The target is the antitoxin component of a putative toxin-antitoxin system from Selenomonas. The site is a largely helical surface with an adjoining loop, and the binder is a nanobody of 121 residues.

Target sequence: MIVSEKDAQILQIIVKHCDEIIEISRLFGKSKKEFIENYAYHSSCSMLIQTIGEVVKKISSDFLEKVPGIPWKDIKKMRNLFAHDYDHSLDFEIVWDTIEQNIPILREVCAHILKENNYEIIRVKSLKFPK

Starting nanobody: QVQLQESGGGLVQPGGSLRLSCAASGFTSNINILSWVRQAPGEGREWVSSIFVEHNDKWYADSVKGRFTIARDNVKNTLYLLMDSLKSDDTAVYYCAKRSLKMLKQTHIYWGQGTQVTVSS

Here is the predicted structure of the unmutated complex.
Amino acid sequence: MIVSEKDAQILQIIVKHCDEIIEISRLFGKSKKEFIENYAYHSSCSMLIQTIGEVVKKISSDFLEKVPGIPWKDIKKMRNLFAHDYDHSLDFEIVWDTIEQNIPILREVCAHILKENNYEIIRVKSLKFPK
Amino acid sequence: QVQLQESGGGLVQPGGSLRLSCAASGFTSNINILSWVRQAPGEGREWVSSIFVEHNDKWYADSVKGRFTIARDNVKNTLYLLMDSLKSDDTAVYYCAKRSLKMLKQTHIYWGQGTQVTVSS
Repeated sequence: MIVSEKDAQILQIIVKHCDEIIEISRLFGKSKKEFIENYAYHSSCSMLIQTIGEVVKKISSDFLEKVPGIPWKDIKKMRNLFAHDYDHSLDFEIVWDTIEQNIPILREVCAHILKENNYEIIRVKSLKFPK
Repeated sequence: QVQLQESGGGLVQPGGSLRLSCAASGFTSNINILSWVRQAPGEGREWVSSIFVEHNDKWYADSVKGRFTIARDNVKNTLYLLMDSLKSDDTAVYYCAKRSLKMLKQTHIYWGQGTQVTVSS
């Protein structure tokens, strides 16, 4: 697959944010209970998910048609997921399922496309909490 | 209709090899991910390896990297796990699993019945 430099830069941002979510989950122990109960954990991951949804809007339609297996329409809607403050607990369970089950896969698909087109991955720093 | 049936497990000595098979069908229009997941006695399920059906991309847990190979035969709709250099801590029930990529929707994972792998001298 041939990927434009603009679309590749957007994919690099998506991979970076996926890796940031994965690192945050590692730091908090990958616990659903901790995710639901810890404001820092679920708020930081939710912001990154919204950001992924926003950057996907900038990907060319030509690219999206070449990768129909990724649910691009649903990803774009992630920008708007938390507009409904009334149902916070339900949103966080769905967000948990997304970060635990699907973010690693989105990351790997995007990273594969970048690798095939000789683009590098943006490194994400390991996080530590001060004690 | 998703159908998953594992086979090929058995007893093997350390350093030995096995090939697991999973007959898998019932794919959707989204990316289909086929995985091997294992569960040792008294432990939770541990992801081993995955393959993206449409892209033929493969990933491995660090614990099996370089020793295990995941492969798929598209004609027979069969997923394989080739296990080499087996160690006692590879002893587990190995499950085949299937799912599609979902974002902000409930994810359903389809599981097979499992096949026992025992590595013992």

Every structure and every change in binding described here comes from computation, not measurement. Residues are numbered sequentially along each chain, and all substitutions are in the nanobody.

At the start, CDR3 supplies most of the interface. Its L101, M103 and L104 lie against a mostly hydrophobic surface that includes target I70, I75, M78 and I94, while its R99, K105 and T107 make polar contacts. CDR1 meets the target loop at G69, and CDR2 rests on the target helix bearing I105, E108 and H112.

## Mutant 1: I31M, F52V, R99A

With I31M, F52V and R99A, the modelled interface deteriorates sharply against the start. In the starting design, I31 packs against target G69 and V109, F52 against target I105, and R99 hydrogen-bonds to target Q101. Alanine cannot replace those side-chain hydrogen bonds, but the mutant has no reliable pose, and with a change in every CDR the cause stays open.

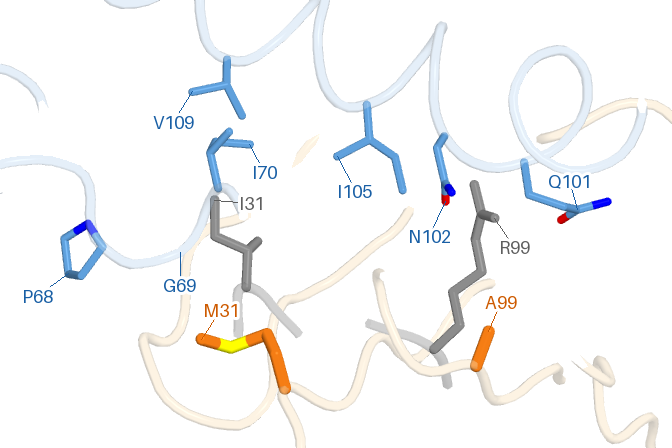
R99A and I31M near target G69, Q101 and V109, with old side chains gray, new ones orange and target residues blue. Each close-up shows one of several predicted models, with close polar atoms joined by dashes; the text counts only contacts that most of the models share.

## Mutant 2: F52A, W59K, M103E

Combining F52A, W59K and M103E makes the modelled interface deteriorate severely. The aromatic rings that lay against target I105 and E108 are gone, and the nanobody cannot be placed with confidence. M103 normally sits among target I75, M78 and L106, where burying a carboxylate would probably be costly, though that substitution is not tested alone.

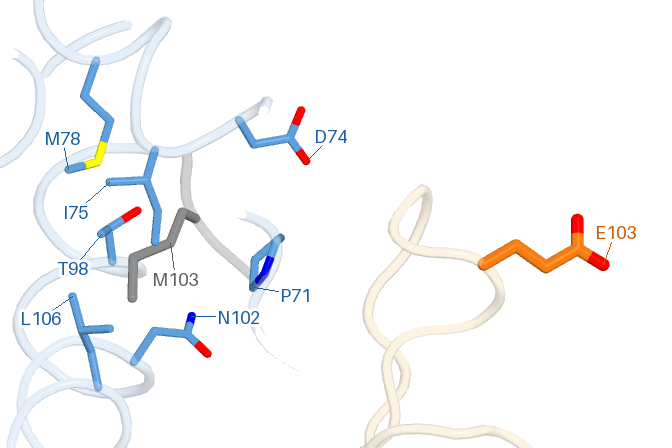
M103E, laid onto the earlier design's pose, with target I75, M78 and L106.

## Mutant 3: R99L, T107K

This mutant carries R99L and T107K, and the modelled interface deteriorates greatly. R99 hydrogen-bonds to target Q101 in the running best, and T107 to target D97 and N102. Leucine has no polar side-chain group and lysine is much longer than threonine, so both may upset this network. The new contacts are too uncertain to read.

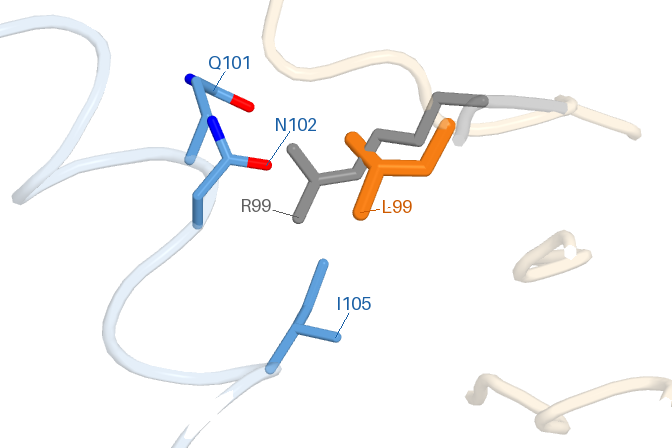
R99L, superimposed on the earlier pose, with target Q101, N102 and I105.

## Mutant 4: K105N

On its own, K105N causes a large deterioration of the modelled interface. The lysine packs against target D74 and forms a salt bridge with it, whereas the mutant finds no dependable binding position. Asparagine is shorter and neutral, which suggests that the charge, the reach or both matter here.

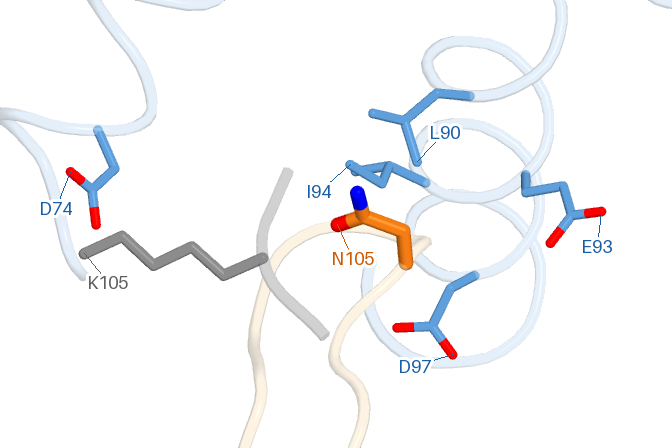
K105N, placed on the earlier pose, with target D74, E93 and D97.

## Mutant 5: K102L, L104Y, Q106M

When K102L, L104Y and Q106M come together, the modelled interface deteriorates markedly, and no trustworthy pose emerges. In the running best, K102 bonds to target N102 through its backbone, and Q106 only grazes the target. L104 nestles among target M78, L81, I94 and V95, so a poorly fitting tyrosine is a plausible, unproven explanation.

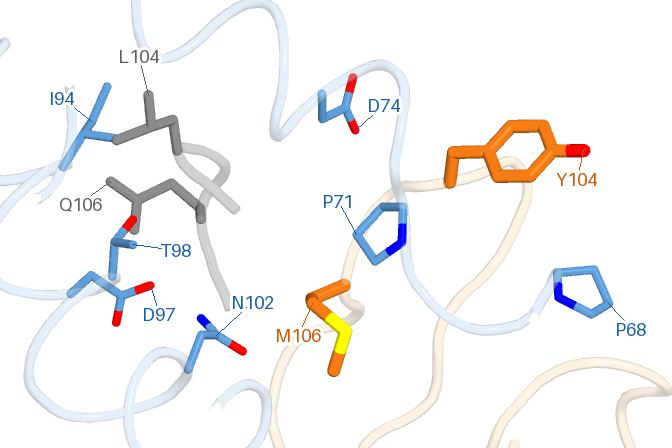
L104Y and Q106M, overlaid on the earlier pose, with target I94, D97 and T98.

## Mutant 6: R99L, S100Y, L101M

The consecutive substitutions R99L, S100Y and L101M bring a steep deterioration of the modelled interface. Originally L101 lies between target I70 and P71 in the loop and N102 and I105 in the helix, while S100 just brushes target N102. Altered packing, added bulk or the loss of the arginine's hydrogen bonds could each contribute, and there is no reliable structure to separate them.

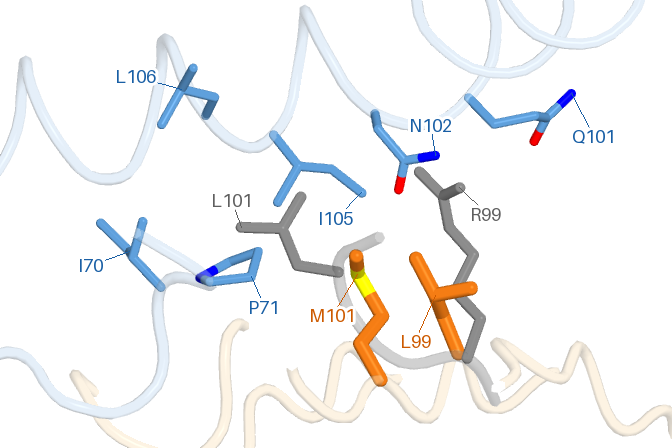
L101M and R99L, set onto the earlier pose, with target I70, P71, Q101 and I105.

## Mutant 7: H55I, W59K, M103Y

With H55I, W59K and M103Y, the modelled interface deteriorates heavily, so the start remains the running best. There, H55 has no stable partner, W59 rests against target E108, and M103 packs among target I75, M78 and L106. A rigid tyrosine may fit less well than flexible methionine, but the mutant's placement is too uncertain to confirm this.

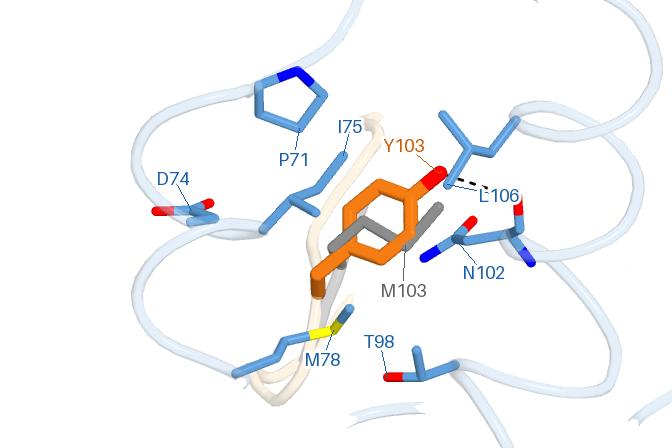
M103Y with target I75, M78, N102 and L106.

## Mutant 8: H55M, D57N

Pairing H55M with D57N improves the modelled interface greatly, and this becomes the running best. M55 packs against target V67 and I113, a hydrophobic patch that histidine did not steadily engage. N57 still lies against target H112, although the aspartate's hydrogen bond is lost.

Nearby, F52 gains contact with target I70, E54 with target G69, and W59 with target I105. The added nonpolar packing is a likely reason for the gain, but the credit belongs to the pair.

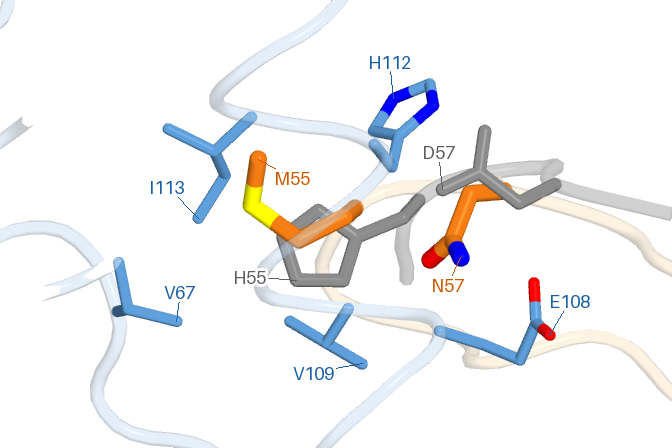
H55M and D57N with target V67, H112 and I113.

## Mutant 9: F52I

Adding F52I improves the modelled interface, and the substitution is carried forward. In mutant 8 the phenylalanine touches target G69, I70 and V109, whereas isoleucine settles against target I105. I31 gains packing and a backbone hydrogen bond with target G69, and M55 reaches target V109. In exchange, E54 loses its packing with target G69, and N57 with target H112. The smaller side chain may let the neighbouring loops seat better.

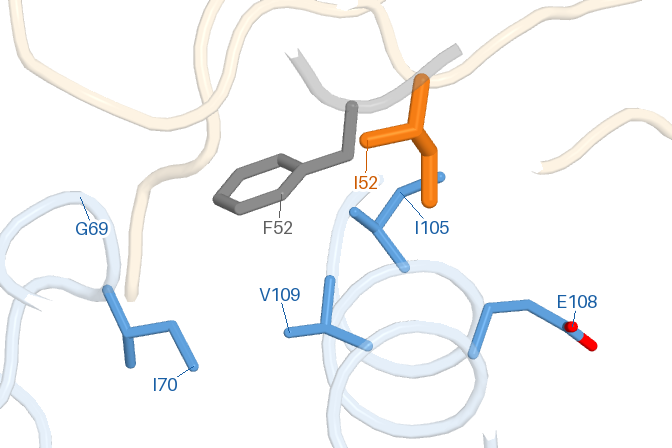
F52I with target G69, I70, I105 and V109.

## Mutant 10: N30Y, M103Y

N30Y and M103Y together make the modelled interface deteriorate drastically, leaving no credible pose. N30 only skims target G69 in the running best, while M103 is surrounded by target P71, I75, M78, N102 and L106. Suspicion falls on M103Y, shared with mutant 7, although it has company both times.

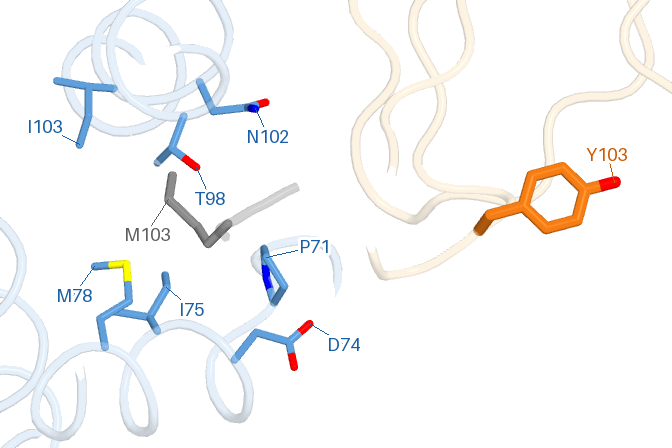
M103Y, laid over the earlier pose, with target P71, I75, M78 and N102.

## Mutant 11: I33T, I52V, L104R

Under I33T, I52V and L104R, the modelled interface deteriorates sharply. Both isoleucines had packed against target I105, and their replacements offer less hydrophobic surface. Arginine also brings a charge to where L104 met target M78, I94 and V95. Either effect could hurt, but the mutant's contacts cannot be established.

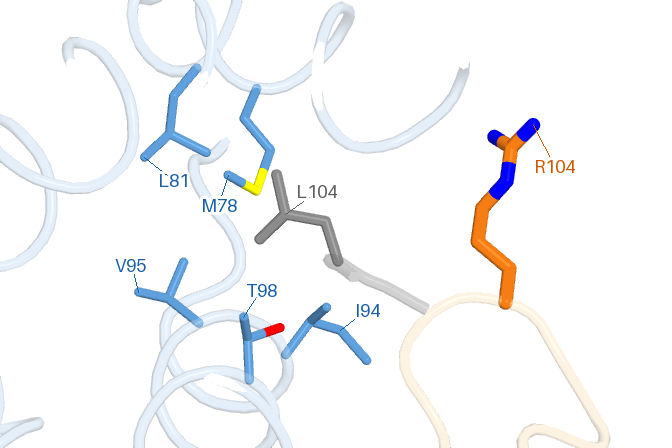
L104R, superimposed on the earlier pose, with target M78, L81, I94 and V95.

## Mutant 12: N57F, S100L

N57F with S100L leaves the modelled interface essentially unchanged, and neither is kept. N57 hydrogen-bonds to target E108 in the running best, and phenylalanine packs against that residue instead. L100, like the serine, hardly reaches target N102. M55 gains contact with target E108 while L101 loses target I70, so the exchanges may simply cancel.

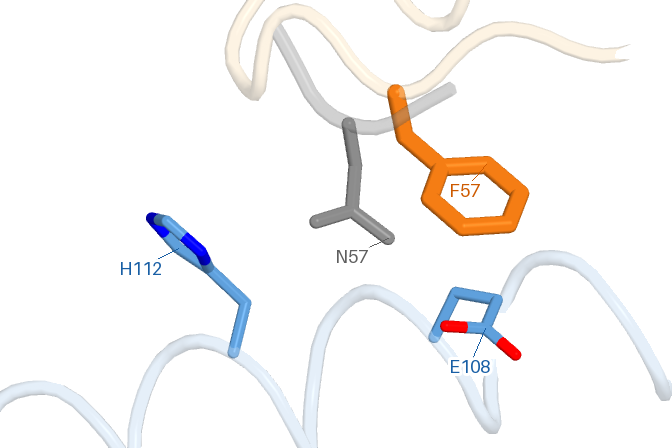
N57F with target E108 and H112.

## Mutant 13: M103W, L104Y

Introducing M103W and L104Y produces a severe deterioration of the modelled interface. The original aliphatic side chains both touch target M78, with M103 extending to target I75 and L106, and L104 to target I94 and V95. No convincing pose is found with the aromatic pair, perhaps because this surface lacks room for the rings.

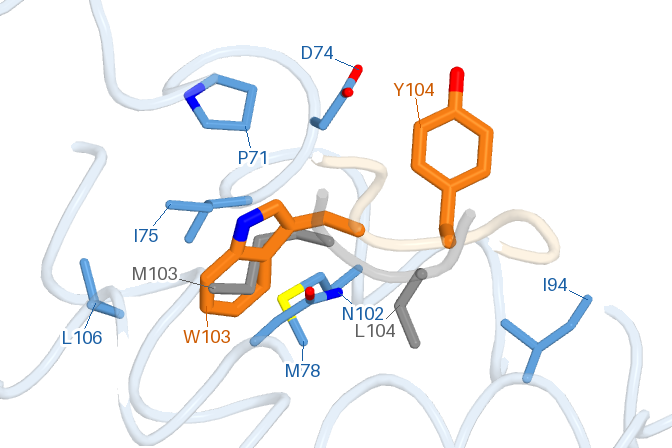
M103W and L104Y, placed on the earlier pose, with target I75, M78, I94 and L106.

## Mutant 14: N57K, L104S

With N57K and L104S the modelled interface deteriorates, and mutant 9 stays the running best. K57 turns the hydrogen bond with target E108 into a salt bridge. Serine, however, only grazes target I94, giving up leucine's packing and the backbone hydrogen bond to target T98. M55 picks up target E108, and W59 loses target I105. The lost hydrophobic contact probably outweighs the new charge pair.

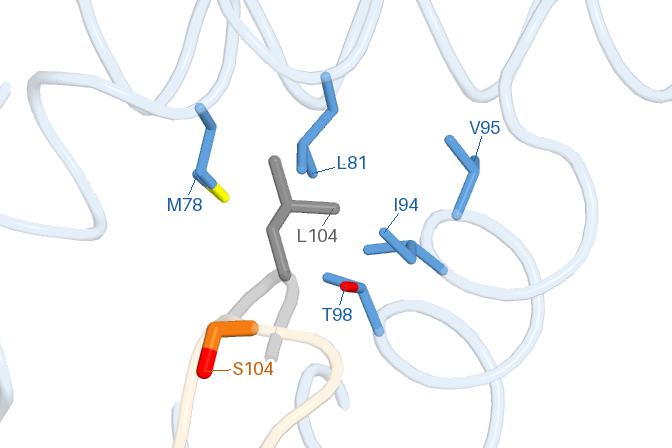
L104S with target M78, I94, V95 and T98.

## Mutant 15: M55F, N57I, Q106R

The combination of M55F, N57I and Q106R improves the modelled interface, and all three are kept. F55 holds methionine's contacts with target V109, H112 and I113 and also reaches target V67. I57 trades the hydrogen bond to target E108 for packing against target H112. R106 stays peripheral, brushing target D97 where glutamine brushed target I94.

Elsewhere, I31 gains target I70 and I52 gains target V109. Broader hydrophobic coverage by CDR2 seems the likeliest explanation, though no substitution is isolated.

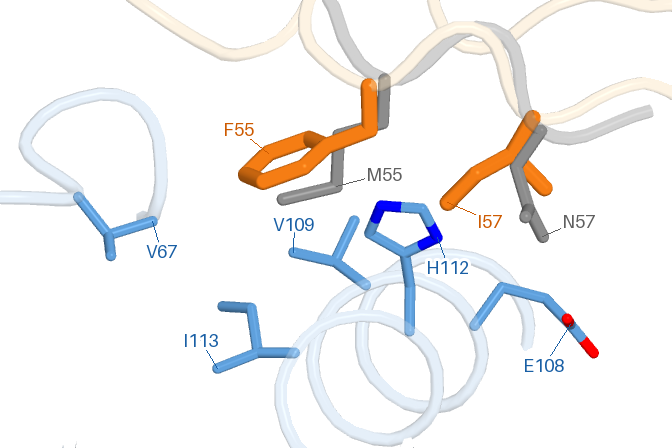
M55F and N57I with target V67, V109, H112 and I113.

## What the predictions favor

The overall best is mutant 15, which differs from the start by F52I, H55F, D57I and Q106R. Its modelled interface is confidently predicted and much improved over the starting one.

Final nanobody: QVQLQESGGGLVQPGGSLRLSCAASGFTSNINILSWVRQAPGEGREWVSSIIVEFNIKWYADSVKGRFTIARDNVKNTLYLLMDSLKSDDTAVYYCAKRSLKMLKRTHIYWGQGTQVTVSS

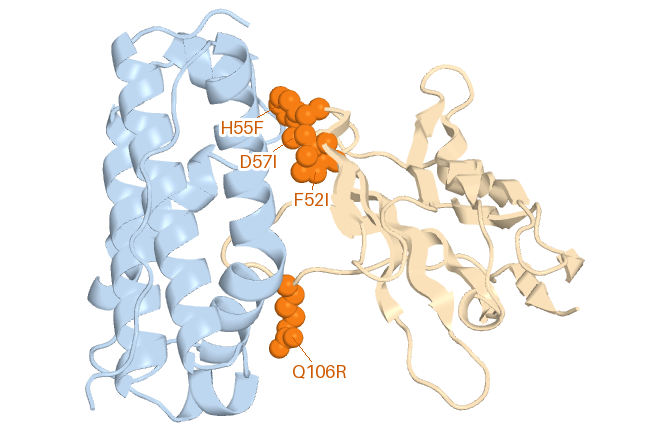
The final complex, with the target pale blue, the nanobody pale orange and the side chains that differ from the start as orange spheres.

The predictions favor an aliphatic core in CDR3, with L101, M103 and L104 covering the target surface around I70, I75, M78 and I94. Around it they favor lysine at 105, opposite target D74. R99 and T107 also appear worth keeping for their hydrogen bonds to target D97, Q101 and N102, although that evidence comes from combined substitutions.

Along the target helix from I105 to I113 and the neighbouring loop, the predicted preference is for hydrophobic side chains. In the nanobody, that means isoleucine over phenylalanine at 52 and phenylalanine or methionine at 55, alongside the retained I31, I33 and W59. Position 57 looks more tolerant, with isoleucine in the best combination.

The predictions argue against asparagine at nanobody position 105. They also disfavor every tested combination that puts an aromatic or charged residue at 103 or 104, or shrinks L104 to serine.